Client: What is the starting design, and how does it sit on its target?

Consultant: It is a nanobody against a transglycosylase from Bacillales, possibly just one domain of that protein.

The target sequence is: MKTTCDAGCKKVFTITKFKTKKVKSGIEKTFFRCTHCKYEYVAYYSSAETLKLQKEMRQLHAKMRTGDINNLLKEEALLKAKVKQSMDDARRIAEG

The starting nanobody is: QVQLVETGGGLVQAGGSLRLSCVASGGTSSIYIMGWFRQAPGKERDFVAGIRIDDGTTYYQDSVKGRFTISRDNAKNTVYLQMNSLKPEDTAVYYCKAWVRNPFDPFTLDDVWGRGTLVTVSS

All structures and effects here are computed by a model, and none is measured. Numbering runs sequentially along each chain, without an antibody scheme.

The nanobody lies mostly against target helices. Its CDR1, CDR2 and nearby framework cover the target's stretch from Met64 to Leu73. In CDR3, Trp99 meets target Met64, Leu73 and Glu76, while Phe104 reaches target Met1 and the strand and loop from Ile15 to Phe18. The nanobody's Asp105 and Asp111 form salt bridges with target Arg58 and Lys80, respectively.

Client: What does D111E, in CDR3, do in the first round?

Consultant: Predicted binding is reduced. Asp111 pairs with target Lys80 but also lies near the negatively charged Glu76. Glutamate keeps the charge and adds a carbon, which may upset that balance, though the variant cannot be placed reliably enough to tell.

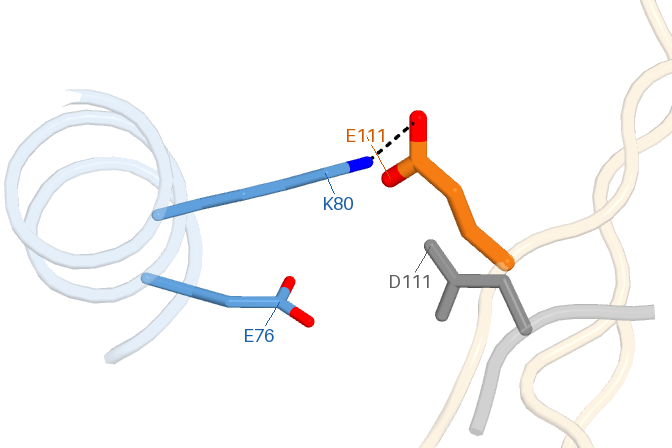
D111E beside target Glu76 and Lys80, with the old side chain gray, the new one orange and target residues blue. These views use one predicted model apiece and draw its polar contacts as dashes; only those that persist from model to model count as bonds in the text.

Client: How about R52V/K97D/L109Y, spanning CDR2 and CDR3?

Consultant: The combination is predicted to destabilize the complex. Arg52 hydrogen-bonds to the target backbone at Arg65 and Gly67, which valine's side chain cannot do. Aspartate at 97 could relieve repulsion from target Lys80, while tyrosine adds bulk where Leu109 meets target His61. With three mutations and an uncertain pose, none can be singled out.

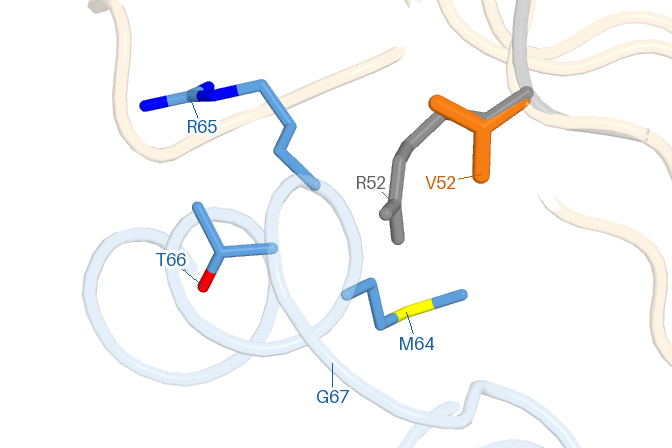
R52V, laid onto the earlier design's pose, near target Met64, Arg65, Thr66 and Gly67.

Client: And R52Q by itself?

Consultant: Predicted binding is reduced here too. Glutamine can donate hydrogen bonds, but it is shorter than arginine and uncharged. No dependable pose emerges, so it is only an inference that arginine's reach toward the target backbone matters.

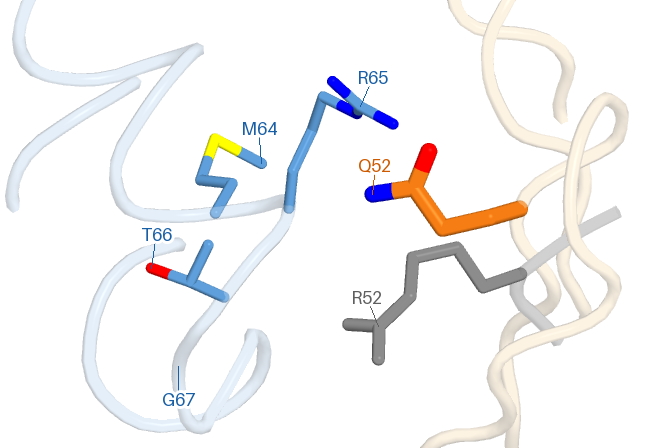
R52Q with target Met64, Arg65, Thr66 and Gly67.

Client: What happens with Y59K, also in CDR2?

Consultant: It is predicted to destabilize the complex. Tyr59 hydrogen-bonds to the backbone of target Gly67 and rests against Asp68 and Ile69. A flexible lysine probably cannot replace both the ring's flat surface and its well-positioned hydroxyl, although its own contacts are unresolved.

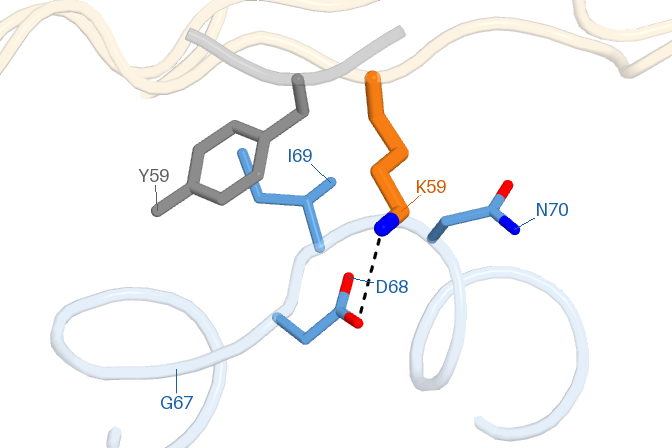
Y59K alongside target Gly67, Asp68, Ile69 and Asn70.

Client: What comes of F107Q in CDR3?

Consultant: Predicted binding is improved, and this becomes the current lead. Like the phenylalanine, Gln107 lies against target Arg58, and its backbone now hydrogen-bonds to target Arg65. The neighboring Thr108 also gains contact with target Met57. The benefit may come from how the loop settles, more than from the amide itself.

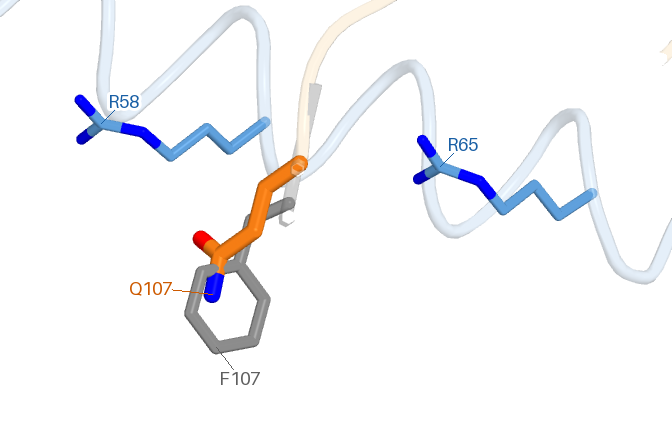
F107Q with target Arg58 and Arg65.

Client: With Gln107 in place, what does F104G do?

Consultant: The mutation is predicted to destabilize the complex. In the current lead, Phe104 nestles against target Phe18 and Ala43, whereas glycine only grazes Phe18. Removing the ring likely leaves this hydrophobic patch uncovered and loosens CDR3.

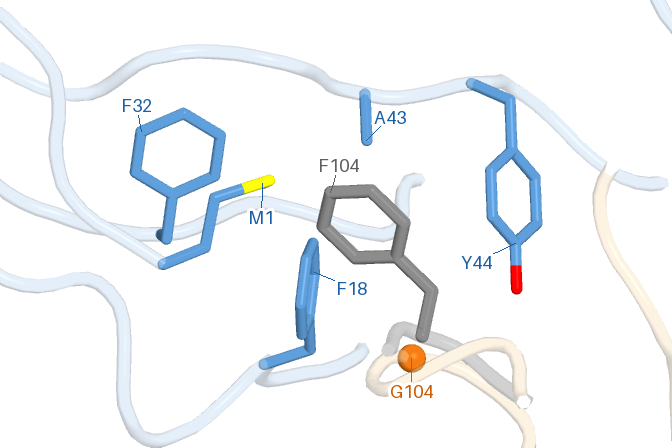
F104G amid target Met1, Phe18, Phe32, Ala43 and Tyr44.

Client: Next is Y32L/F104M/Q107F, in CDR1 and CDR3.

Consultant: Predicted binding is greatly reduced. Leucine replaces the ring touching target Arg65, methionine replaces the ring against target Phe18 and Ala43, and position 107, beside target Arg58, reverts to phenylalanine. Losing two aromatic contacts may be costly, but the pose is unclear and the effects cannot be separated.

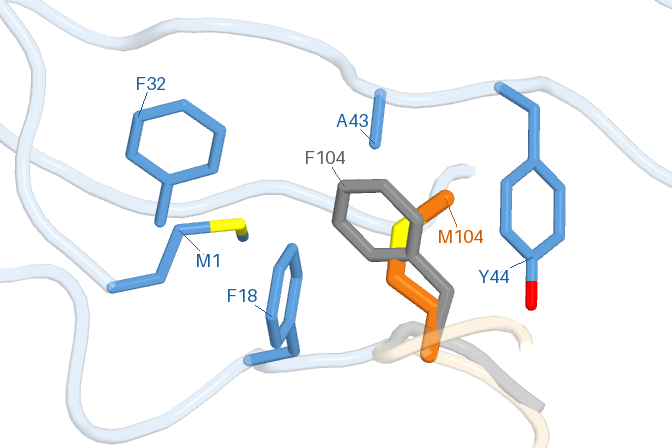
F104M with target Met1, Phe18, Phe32, Ala43 and Tyr44.

Client: How does D105L fare in CDR3?

Consultant: It is predicted to destabilize the complex strongly. Asp105 touches target Arg58 and forms a salt bridge with it. Leucine gives up that pairing, but without a trustworthy pose, it is unclear whether charge or shape is responsible.

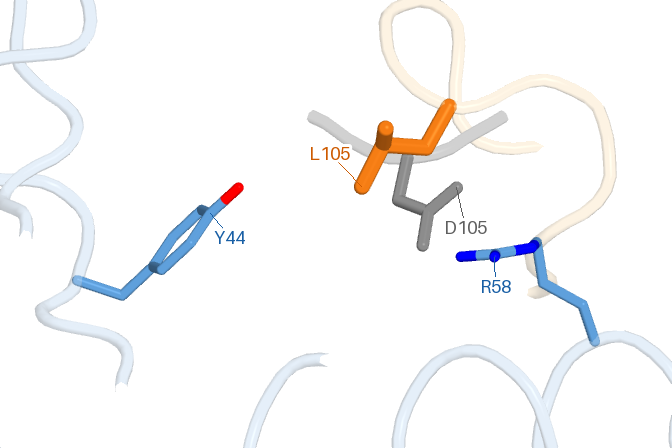
D105L near target Tyr44 and Arg58.

Client: What about Y32W/D105K/T108R?

Consultant: Predicted binding is sharply reduced. Tryptophan enlarges the ring beside target Arg65. Lysine and arginine put positive charges where Asp105 pairs with target Arg58 and Thr108 touches Met57 and Arg58. Repulsion is plausible, but the model finds no convincing arrangement, and no mutation is tested alone.

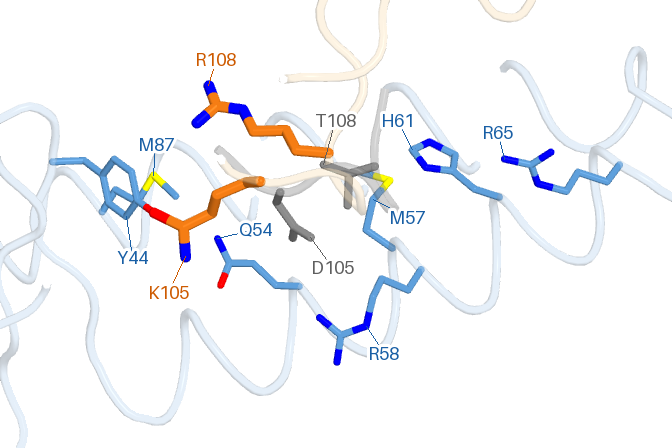
T108R and D105K among target Tyr44, Gln54, Met57, Arg58, His61, Arg65 and Met87.

Client: And D105E?

Consultant: This is predicted to destabilize the complex, though less than leucine does. Glutamate could in principle still pair with target Arg58, so negative charge alone seems insufficient. Its extra length may fit poorly, but its placement is uncertain.

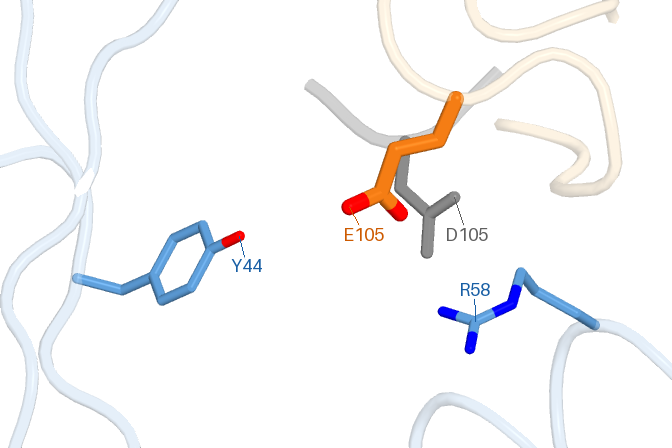
D105E beside target Tyr44 and Arg58.

Client: What is the effect of W99I, earlier in CDR3?

Consultant: Predicted binding is greatly reduced. Trp99 covers target Met64 and Leu73 and hydrogen-bonds to Glu76. Isoleucine is hydrophobic too, but lacks the broad ring and its hydrogen-bond donor. Either loss could matter, and no reliable pose distinguishes them.

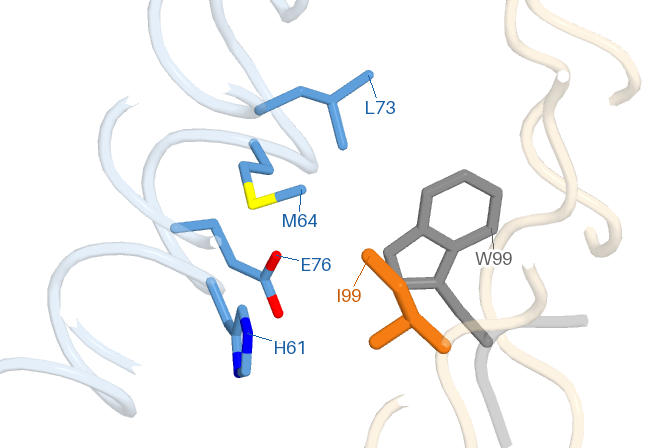
W99I with target His61, Met64, Leu73 and Glu76.

Client: How does D105V compare with the current lead?

Consultant: It is predicted to stabilize the complex and is carried forward. The pose shifts, and Val105 trades the salt bridge with target Arg58 for contact with target Tyr44 and Met87. Nanobody Pro106 also reaches Tyr44, Phe104 reaches target Ile15, and Tyr59 hydrogen-bonds to the backbone of target Met64. Meanwhile, Tyr32 leaves target Arg65, Ile33 leaves Ile69, and Arg52 loses its bond to Gly67.

The salt bridge is therefore dispensable in the model. Given the leucine result, hydrophobicity alone is no explanation; valine's compact, branched shape may be what fits.

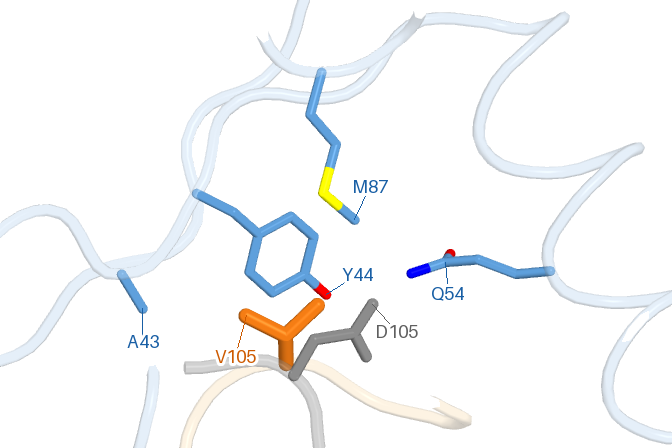
D105V, with the old binder laid onto the new pose, near target Ala43, Tyr44, Gln54 and Met87.

Client: Starting from that design, what does F104Y do?

Consultant: Predicted binding is greatly reduced. Phe104 now sits among target Met1, Ile15, Phe18 and Phe32. An added hydroxyl may be hard to accommodate there with the loop as it stands, but the variant's contacts cannot be established.

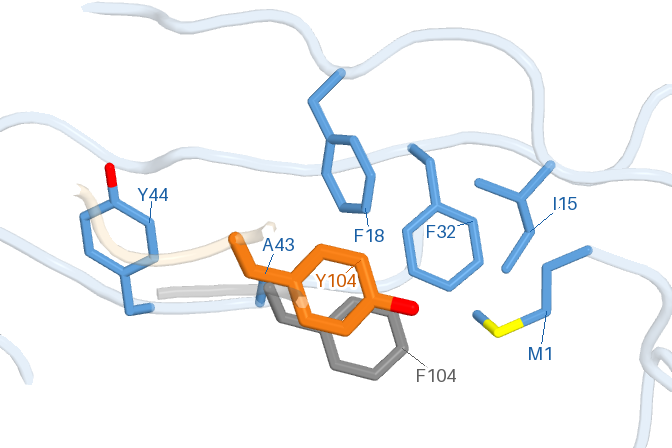
F104Y surrounded by target Met1, Ile15, Phe18, Phe32, Ala43 and Tyr44.

Client: And F104Y/Q107F/T108I together?

Consultant: This set is predicted to stabilize the complex and becomes the current lead. Tyr104 keeps target Met1, Phe18 and Phe32, though not Ile15. Phe107 touches target Met57 and Arg58, as glutamine does. Thr108 has no consistent partner in the shifted pose, whereas Ile108 lies against target Val83 and Lys80, whose long chain offers nonpolar surface.

That added contact is an appealing explanation, but T108I is never isolated. Since F104Y alone goes the other way, its effect evidently depends on its neighbors.

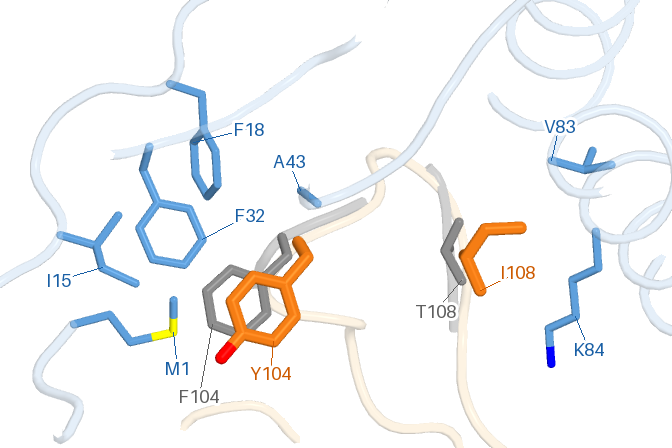
F104Y and T108I with target Met1, Ile15, Phe18, Phe32, Ala43, Val83 and Lys84.

Client: What follows from I108R?

Consultant: It is predicted to destabilize the complex strongly. Arginine replaces a snug hydrophobic contact at target Lys80 and Val83 with a long, positive side chain. Repulsion from the lysine and poorer packing are both reasonable guesses, as the pose is undetermined.

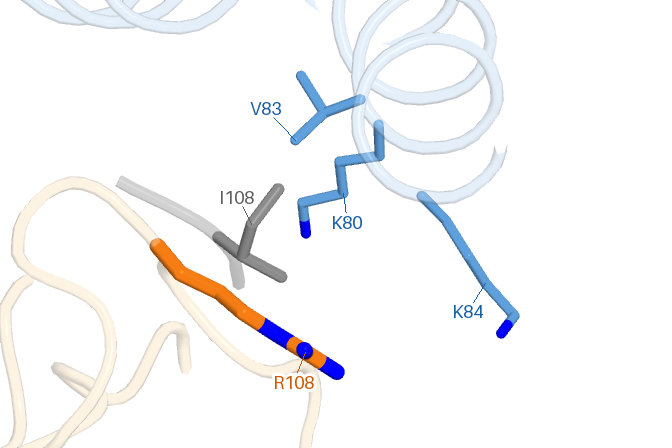
I108R near target Lys80, Val83 and Lys84.

Client: How does P103I/I108T/L109H, all in CDR3, turn out?

Consultant: Predicted binding is greatly reduced. Ile103 touches target Met1 just as proline does, but Thr108 only brushes target Val83 and Met87. His109 keeps leucine's backbone hydrogen bond to target Lys80, while moving from His61 toward Glu76 and Lys80.

Elsewhere, Trp99 gains a hydrogen bond to target Glu76, Tyr104 reaches Ile15, and Asp111 escapes its closeness to Glu76. Weaker hydrophobic contact and the loss of proline's rigidity may outweigh those gains, though the blame cannot be assigned.

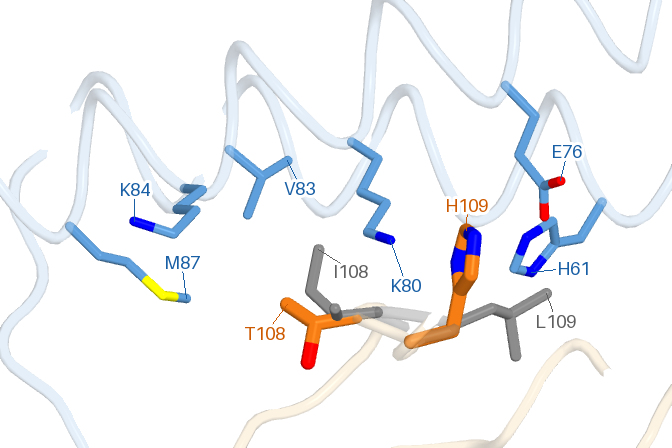
L109H and I108T with target His61, Glu76, Lys80, Val83, Lys84 and Met87.

Client: Which design is best overall?

Consultant: The one carrying F104Y/D105V/T108I relative to the start, with position 107 back at phenylalanine. Its predicted binding is greatly improved over the starting design, although confidence in the interface is only moderate.

Its sequence is: QVQLVETGGGLVQAGGSLRLSCVASGGTSSIYIMGWFRQAPGKERDFVAGIRIDDGTTYYQDSVKGRFTISRDNAKNTVYLQMNSLKPEDTAVYYCKAWVRNPYVPFILDDVWGRGTLVTVSS

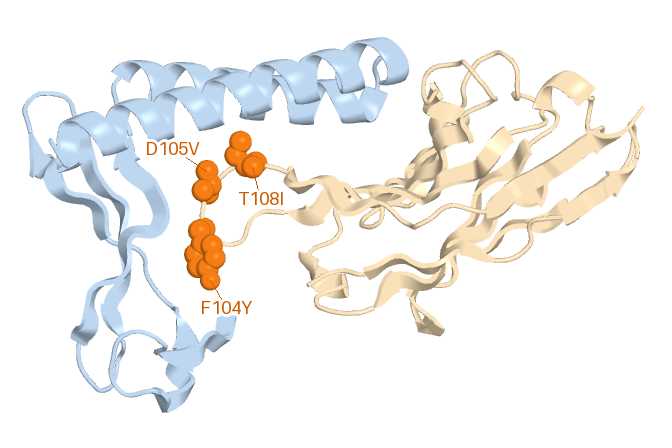
The final complex, with the target pale blue, the binder pale orange and side chains differing from the start shown as orange spheres.

Client: So what does this target want from a binder?

Consultant: The predictions favor a largely hydrophobic CDR3. They put an aromatic ring at 104 against target Met1, Phe18 and Phe32, a compact valine at 105 against Tyr44 and Met87, and isoleucine at 108 against Lys80 and Val83. Position 107, over target Met57 and Arg58, takes glutamine or phenylalanine depending on context, and tyrosine at 104 is favored only alongside Phe107 and Ile108.

They also favor retaining Trp99 at target Leu73, Asp111 paired with Lys80, and Arg52 and Tyr59 along the stretch from Met64 to Ile69. They argue against removing the rings at 59, 99 or 104, lengthening the acidic residues, using leucine at 105, or placing arginine at 108, near the target's own positive charges.